Scientist: The target is a putative transcriptional regulator of 2-aminoethylphosphonate degradation operons from Salmonella typhimurium: MKSIPGDIPQYLLIKAQLQARIQSGALKSGDKLPSERELCAIFNTTRITIRESLAQLESSGLIWRADRRGWFVTPERLWLDPTQNTNFHKLCREQGREPKTALLSGVLTTVPVEVMEPLQLQPFDQIYLLTRLRYADGRAVCYCENHCLPARVPELLQYDLNGSLTEVYESHYNLVYTSMHLSFYPTAMPAQAAQALGVMEGRPALLLRRLNYDQHGRVLDLDIEYWRHDSLRIEVDTH

The starting design is a 65-residue minibinder: MSEERKRILKLIRKAQEQFSEDFVARLLTSFFFVMEKLGVDDDDVDKILVKFLEEFLEKTKHFPR

Co-folded model of the target and the binder:
């Protein structure tokens, strides 16, 4: 355990009061909390004590910090039906959320061993490796590694990749995502994803691995997605 | 700091001598959840909490840990 500054009973009381307001619905999903200064005045306490209370609520997944905008109640999870053909932007909009994608890096590089066989590549073949960060309502929720095939999408890096890869494929290459093989499991957040999402390395993540196929049934690309553990649920109705 | 809040902090310290931090956290969260659901005025919550903690500690002073 790292340090616990301030008066232990006081930070515990503050944490309990805020948690109860969230759980009762008095503070709703997506609501902005009072500022740290306002919380100090409300609870008549120090910033150290308030920050400790907020840090514990954040680690519990109840609140999150929006850069320069303050603290917010964690929104309800997005939900994914893996049997439907969808993409991140469509998923968000169908659930009333505003999507955004930001390109962090795009390079031509030698195929990693772990994606070589699924992509039907040989050792030393080249791929475009895109790392992208996905947001729902201004909150970073998913770190993506897109492994794209230069033979299918030559000169991909010349296009604007701060958005829908689906749109780029359709508009410039006449390629359409049609089916996928999806696997998913819990994992530890790797360092690069943790830094991009603003979480600590090793925190829980939901990993989604998508091997995507085009309209002709041919392998199109492979995505590895690291989701914050509190941001996605997978739901399937069976009969 | 109000007199009720000072008393509350002393009572929490006393509860921690007998109960785990996790137990005390859950007890406090449950108390505040009920206060929110009942619509208790913020000005009254601390007064009620003092009485709640005093009665809880009195009624549990003979419980084994």
């Amino acid at each position: 355990m790292k340090s616990i500054p301030g008066d232990i009973p006081q930070y515990l009381l503050i944490k309990a009061q805020l948690q109860a307001r969230i759980q009762s619905g008095a503070l709703k999903s997506g609501d902005k909390l009072p500022s740290e200064r306002e919380l100090c005045a409300i609870f008549n306490t120090t910033r150290i004590t308030i920050r400790e209370s907020l840090a514990q609520l954040e680690s519990s997944g109840l609140i999150w910090r929006a850069d320069r905008r303050g603290w917010f109640v964690t929104p309800e999870r997005l939900w994914l039906d893996p049997t439907q053909n969808t993409n991140f932007h469509k998923l968000c909009r169908e659930q009333g959320r505003e999507p955004k994608t930001a390109l962090l890096s795009g390079v031509l590089t030698t195929v990693p061993v772990e994606v070589m066989e699924p992509l039907q590549l040989q050792p030393f073949d080249q791929i475009y490796l895109l790392t992208r960060l996905r947001y729902a309502d201004g909150r970073a929720v998913c770190y993506c590694e897109n492994h794209c095939l230069p033979a299918r999408v030559p000169e991909l890096l010349q296009y604007d990749l701060n958005g829908s890869l689906t749109e780029v494929y359709e508009s410039h290459y006449n390629l359409v995502y049609t089916s996928m093989h999806l696997s998913f499991y819990p994992t530890a957040m790797p360092a690069q994803a943790a830094q991009a999402l603003g979480v600590m390395e090793g925190r829980p993540a939901l990993l989604l691995r998508r091997l995507n196929y085009d309209q002709h049934g041919r392998v199109l690309d492979l995505d590895i997605e690291y989701w914050r553990h509190d941001s996605l649920r997978i739901e399937v109705d069976t009969h | 700091m109000s007199e009720e809040r000072k008393r509350i902090l002393k009572l929490i310290r006393k509860a921690q001598e007998q109960f785990s931090e996790d137990f005390v956290a859950r007890l406090l969260t449950s108390f505040f959840f009920v206060m929110e659901k009942l619509g208790v005025d913020d000005d009254d919550v601390d007064k009620i909490l003092v009485k709640f903690l005093e009665e809880f500690l009195e009624k549990t002073k003979h419980f084994p840990r």

How does it sit on the target?

Colleague: All the structures and binding effects here are computed predictions, not laboratory measurements. The binder's first helix lies against target Pro9, Gln10 and Leu13. Its second follows a target helix from Leu12 to Ser24, and its third supplies Asp42 for a salt bridge with target Arg21.

Scientist: Binder Ile12 touches target Pro9 and Leu13, while binder Glu36 pairs with target Arg21 and touches Ser24. How would you categorise Ile12→Val/Glu36→Ile?

Colleague: Affinity-neutral in the prediction, so the starting design stays. Valine keeps only target Pro9, and isoleucine trades the salt bridge for packing across target Ala20, Arg21 and Ser24. That packing may offset the losses.

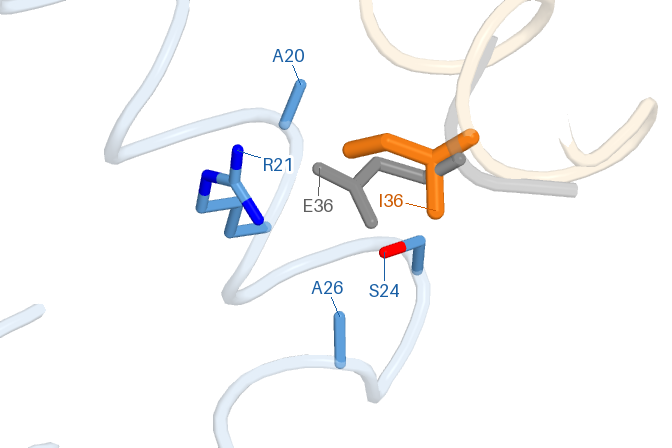
Glu36→Ile near target Ala20, Arg21 and Ser24, with the old side chain gray, the new one orange and target residues blue. In every panel, a dashed line is a polar contact in that particular model; only those that persist from model to model count as bonds in the text.

Scientist: Binder Arg13 forms a salt bridge with target Asp7 and touches Pro9; binder Thr29 meets target Gln19 and Ala20. Does Arg13→Ile/Thr29→Ile compromise recognition?

Colleague: No, predicted recognition is unaffected, and neither replacement is kept. Ile13 rests on target Pro5 and Pro9, and Ile29 on target Ala16 and Gln19. Nonpolar contact may again compensate for a charge pair.

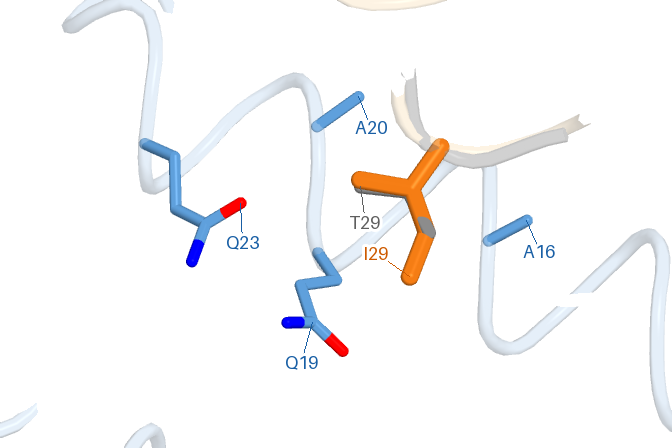
Thr29→Ile beside target Ala16, Gln19, Ala20 and Gln23.

Scientist: Binder Leu28 lies against target Leu12, and binder Phe33 against target Gln23 and Ser24. Does Leu28→Ala/Phe33→Gln improve recognition?

Colleague: No, predicted recognition worsens greatly, and no reliable bound arrangement emerges. Removing two large hydrophobic groups probably undermines the second helix's binding face, though their separate effects are unknown.

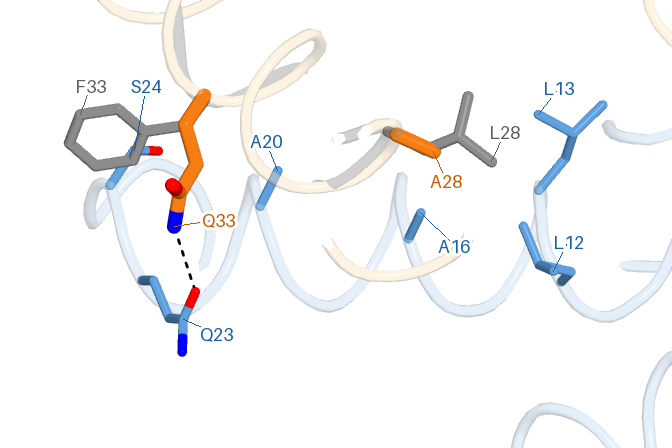
Leu28→Ala/Phe33→Gln with target Leu12, Ala16, Gln23 and Ser24.

Scientist: Lys10, in the binder's first helix, has no consistent target contact. Would Lys10→Glu be preferred over the running best?

Colleague: No; neither is predicted to bind better. Glutamate also stays clear of the target, which may be why the charge reversal is tolerated despite some lost contacts elsewhere.

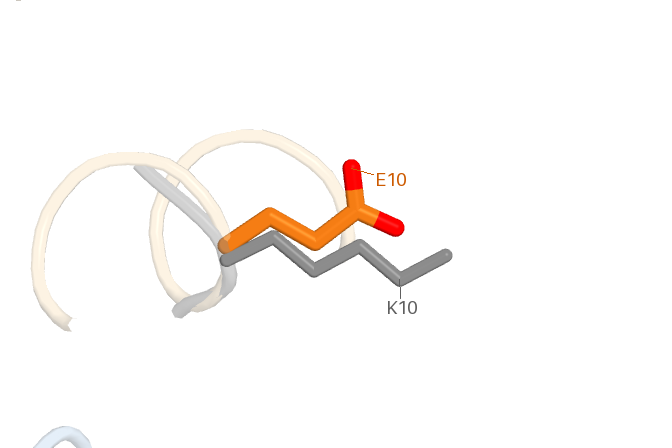
Lys10→Glu, with no target residue close enough to draw.

Scientist: Binder Val24 lacks a steady partner, while Phe33 covers target Gln23 and Ser24. Is Val24→Phe/Phe33→Thr expected to keep, gain or lose binding?

Colleague: It is expected to lose binding. Phe24 finds no steady partner either. Thr33 hydrogen-bonds to target Gln23, but both it and binder Lys37 lose target Ser24. The missing aromatic packing is a plausible cause, although Phe24 could contribute.

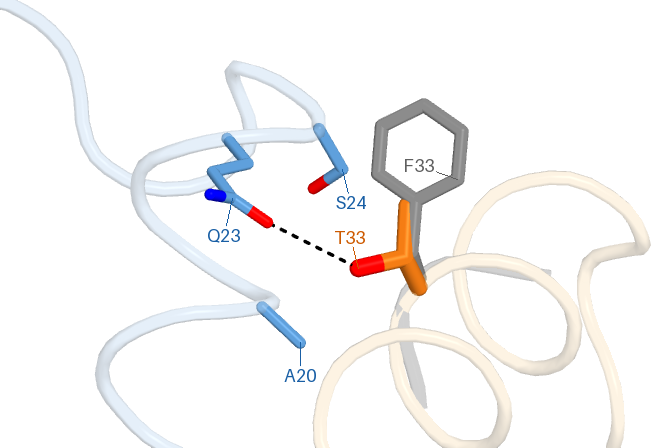
Phe33→Thr beside target Ala20, Gln23 and Ser24.

Scientist: Ala25, on the binder's second helix, only grazes target Leu12 and Ala16. Is the Ala25→His mutant predicted to be the better binder?

Colleague: Yes, predicted better, and it becomes the running best. Histidine lies against target Lys15 and Ala16 and hydrogen-bonds to Gln19. It appears to fill space that alanine leaves empty while offering a polar partner to the glutamine amide.

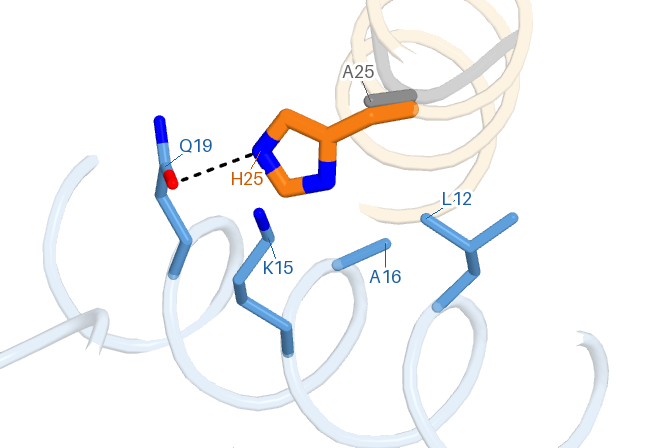
Ala25→His among target Leu12, Lys15, Ala16 and Gln19.

Scientist: Binder Phe33 and Glu36 share target Ser24, and meet target Gln23 and Arg21 respectively. Does Phe33→Tyr/Glu36→Ile count as affinity-enhancing, reducing or neutral?

Colleague: Neutral, as modelled, so it is not carried forward. Tyrosine preserves the ring's contacts, and isoleucine packs against target Ala20, Arg21 and Ser24. Binder Asp42 pairs with that arginine, perhaps covering for the lost glutamate.

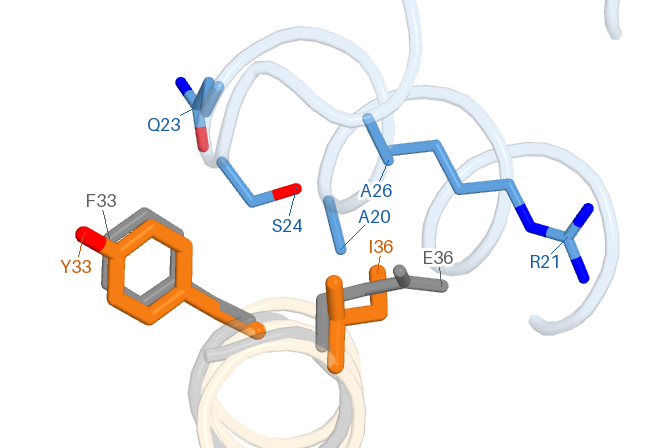
Phe33→Tyr/Glu36→Ile near target Ala20, Arg21, Gln23 and Ser24.

Scientist: Binder Phe32 sits on target Leu13, Ala16 and Gln17, with Phe33 over target Gln23 and Ser24. Does Phe32→Tyr/Phe33→Tyr compromise recognition?

Colleague: Yes, predicted recognition is compromised. Both rings keep their partners, and Tyr32 adds a hydrogen bond to target Gln17, while several first-helix contacts shift. The contacts do not clearly explain the decline.

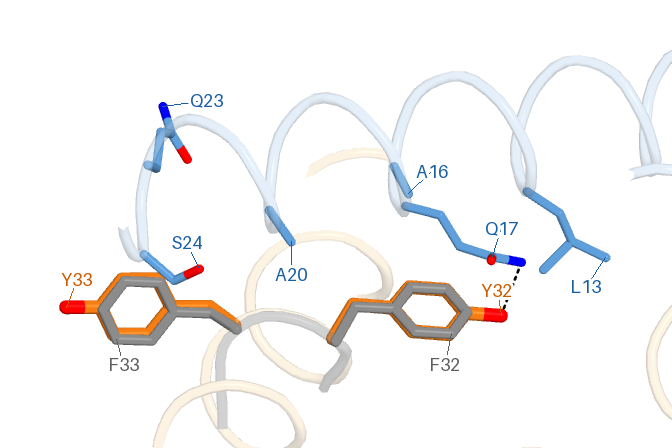
Phe32→Tyr/Phe33→Tyr with target Leu13, Ala16, Gln17, Gln23 and Ser24.

Scientist: In the running best, binder Gln16 touches target Leu12, and third-helix Val45 has no regular contact. Does Gln16→Leu/Val45→Leu confer improved recognition?

Colleague: Yes, predicted recognition improves slightly, and both replacements are kept. Leu16 meets target Leu12, while Leu45 just brushes target Gln17. Pairing two leucines plausibly suits that hydrophobic spot, but neither replacement can take the credit alone.

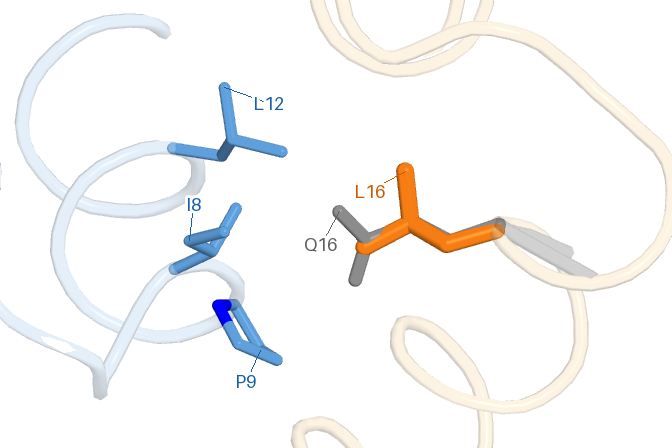
Gln16→Leu beside target Ile8, Pro9 and Leu12.

Scientist: Would Phe32→Tyr alone, at the site over target Leu13, Ala16 and Gln17, be preferred to this running best?

Colleague: No; predicted binding is comparable, and phenylalanine stays. Tyrosine retains those contacts and hydrogen-bonds to target Gln17, while binder Glu36 loses its salt bridge. The new bond may merely repay the cost of taking a hydroxyl out of water.

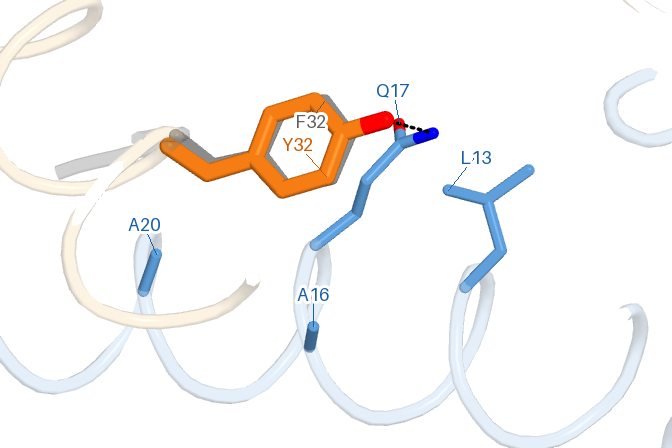
Phe32→Tyr against target Leu13, Ala16, Gln17 and Ala20.

Scientist: Binder Ile8 leans on target Leu13. Should Ile8→Val keep, gain or lose binding?

Colleague: It is predicted to gain slightly, and becomes the running best. Valine still reaches target Leu13, and the intermittent salt bridge from binder Asp42 to target Arg21 reappears. The shorter side chain may let the helices settle better, but the contacts give no firm explanation.

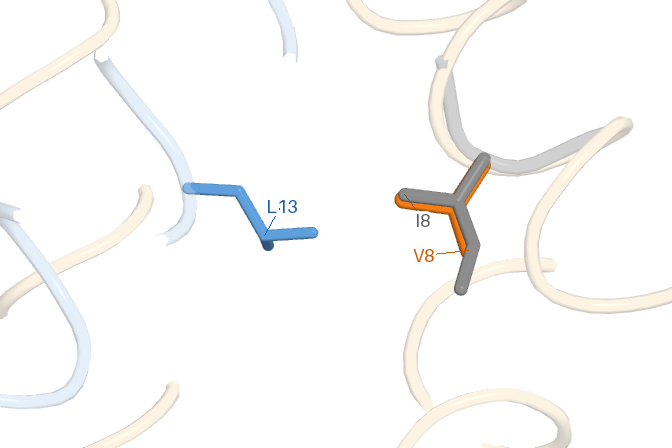
Ile8→Val next to target Leu13.

Scientist: Back at binder Phe32, which covers target Leu13, Ala16 and Gln17, is Phe32→His predicted to make the better binder?

Colleague: No, predicted far worse, with no dependable placement on the target. Histidine is aromatic, but smaller and more polar, and probably a poor cover for the leucine and alanine.

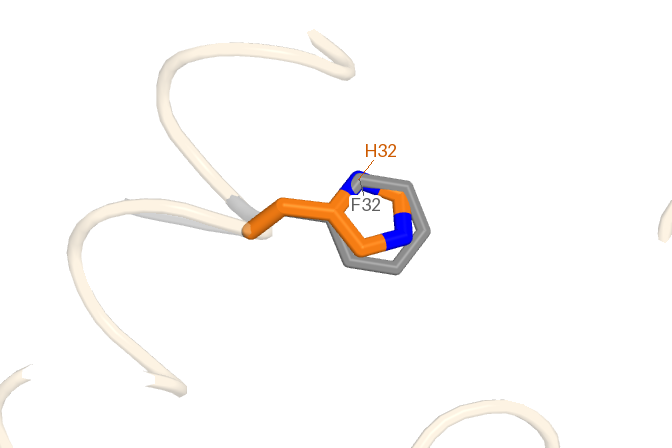
Phe32→His, with the old binder laid onto the new pose and no target residue close enough to draw.

Scientist: How would you categorise Phe32→Arg, replacing the same ring over the same patch?

Colleague: Strongly affinity-reducing in the prediction. The binder's position is again uncertain, so its new neighbours cannot be trusted. Burying a charge against that largely nonpolar patch is likely too costly.

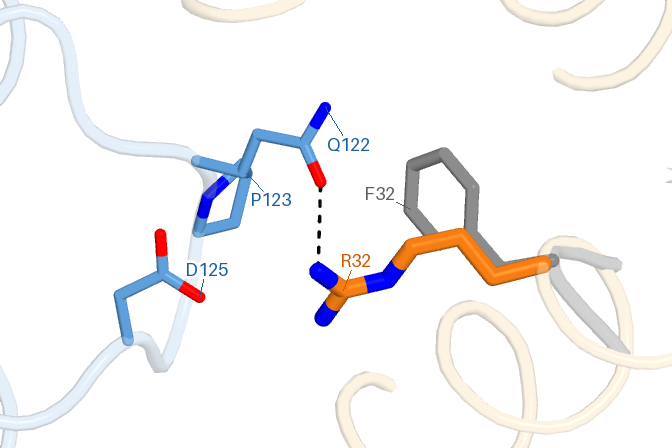
Phe32→Arg, with the old binder laid onto the new pose and target Gln122, Pro123 and Asp125 drawn.

Scientist: Binder Leu9 contacts target Pro9 and Gln10. Does Leu9→Ile compromise recognition?

Colleague: No, modelled recognition is unaffected, and leucine stays. Isoleucine keeps both partners, suggesting that either shape fits. Elsewhere, binder Glu21 gains a salt bridge to target Lys2 as binder Arg13 loses its own to target Asp7.

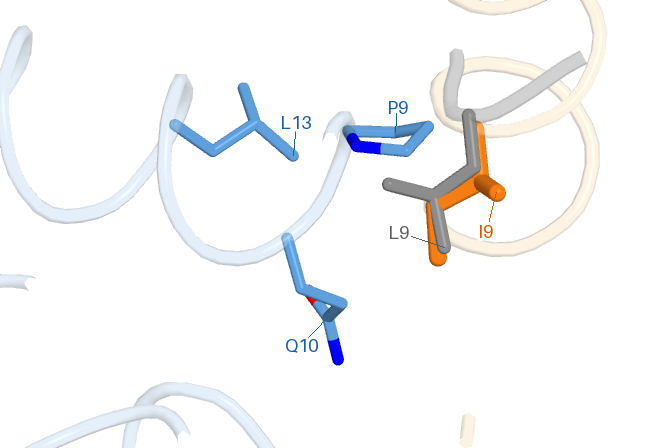
Leu9→Ile beside target Pro9, Gln10 and Leu13.

Scientist: Binder Ile12 spans target Pro9 and Leu13, and Phe32 spans target Leu13, Ala16 and Gln17. Does Ile12→Val/Phe32→Tyr improve recognition?

Colleague: No; predicted recognition is about the same, and the running best stands. Valine gives up target Leu13, while tyrosine keeps the ring's packing without a hydrogen bond. Binder Leu9 and Leu28 now reach target Leu13, possibly compensating.

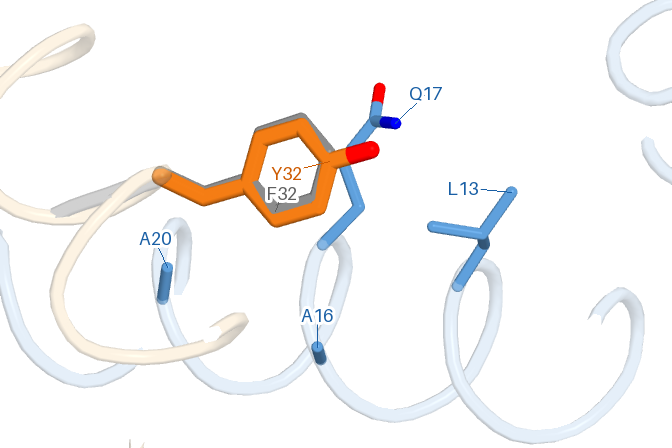
Phe32→Tyr among target Leu13, Ala16, Gln17 and Ala20.

Scientist: Binder Phe32 and Phe33 together cover target Leu13, Ala16, Gln17, Gln23 and Ser24. Would Phe32→Tyr/Phe33→Lys be preferred?

Colleague: No, the running best is predicted to bind better. Tyr32 holds its contacts, but Lys33 meets target Ala20 instead of Gln23 and Ser24, and binder Glu36 loses packing too. Since Tyr32 alone is tolerated in a similar design, losing the ring at position 33 is the likelier cause.

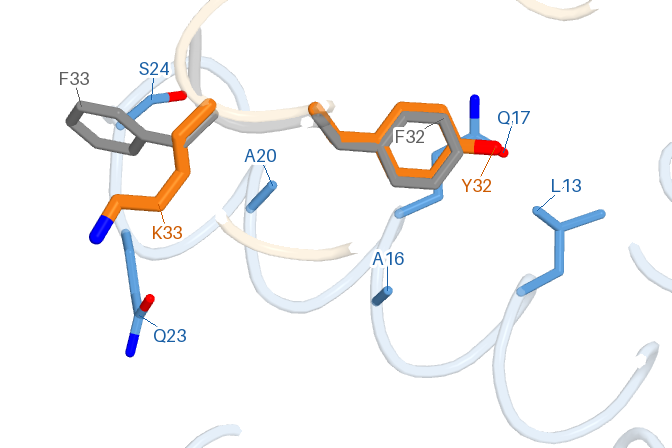
Phe32→Tyr/Phe33→Lys with target Leu13, Ala16, Gln17, Ala20, Gln23 and Ser24.

Scientist: Binder His25 touches target Lys15 and Ala16 and hydrogen-bonds to Gln19. Is His25→Tyr expected to keep, gain or lose binding?

Colleague: It is expected to keep it, so histidine stays. Tyrosine preserves those interactions and also rests against target Gln19. Either ring seems to provide the reach and polar group this site favors.

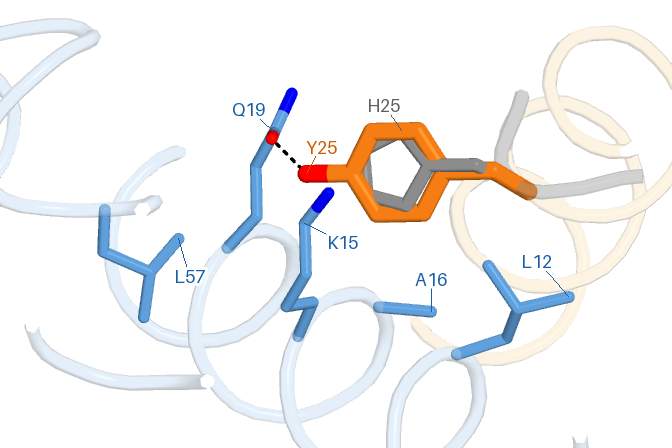
His25→Tyr near target Lys15, Ala16 and Gln19.

Scientist: Which design is best overall?

Colleague: The one carrying Ile8→Val/Gln16→Leu/Ala25→His/Val45→Leu: MSEERKRVLKLIRKALEQFSEDFVHRLLTSFFFVMEKLGVDDDDLDKILVKFLEEFLEKTKHFPR

It is predicted to bind far better than the starting design, with moderate confidence in the modelled interface.

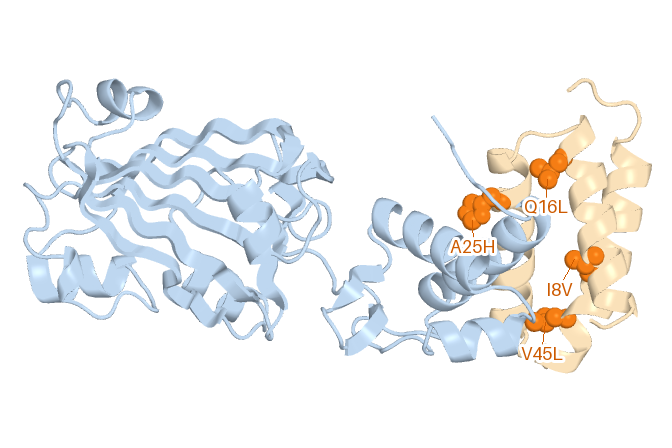
The final complex, with the target pale blue, the binder pale orange and side chains that differ from the start as orange spheres.

Scientist: What does this target want from a binder?

Colleague: The predictions favor hydrophobic cover over target Pro9, Leu12, Leu13 and Ala16. Aliphatic side chains at binder positions 8, 9, 12, 16 and 28 supply much of it, with some freedom of size or shape at the first three. Position 32 favors phenylalanine and tolerates tyrosine. Position 33 appears to want an aromatic ring over target Gln23 and Ser24, and position 25 a ring that can hydrogen-bond to target Gln19. The salt bridges from binder Arg13 and Glu36 look individually replaceable.

The predictions argue most directly against histidine or arginine at position 32. They also disfavor tyrosine at 32 and 33 together, and every mutant that removes the ring at 33, especially the one that also shortens Leu28, though each of those carries a second replacement. They favor keeping the second helix's hydrophobic face intact and adding contacts beside it.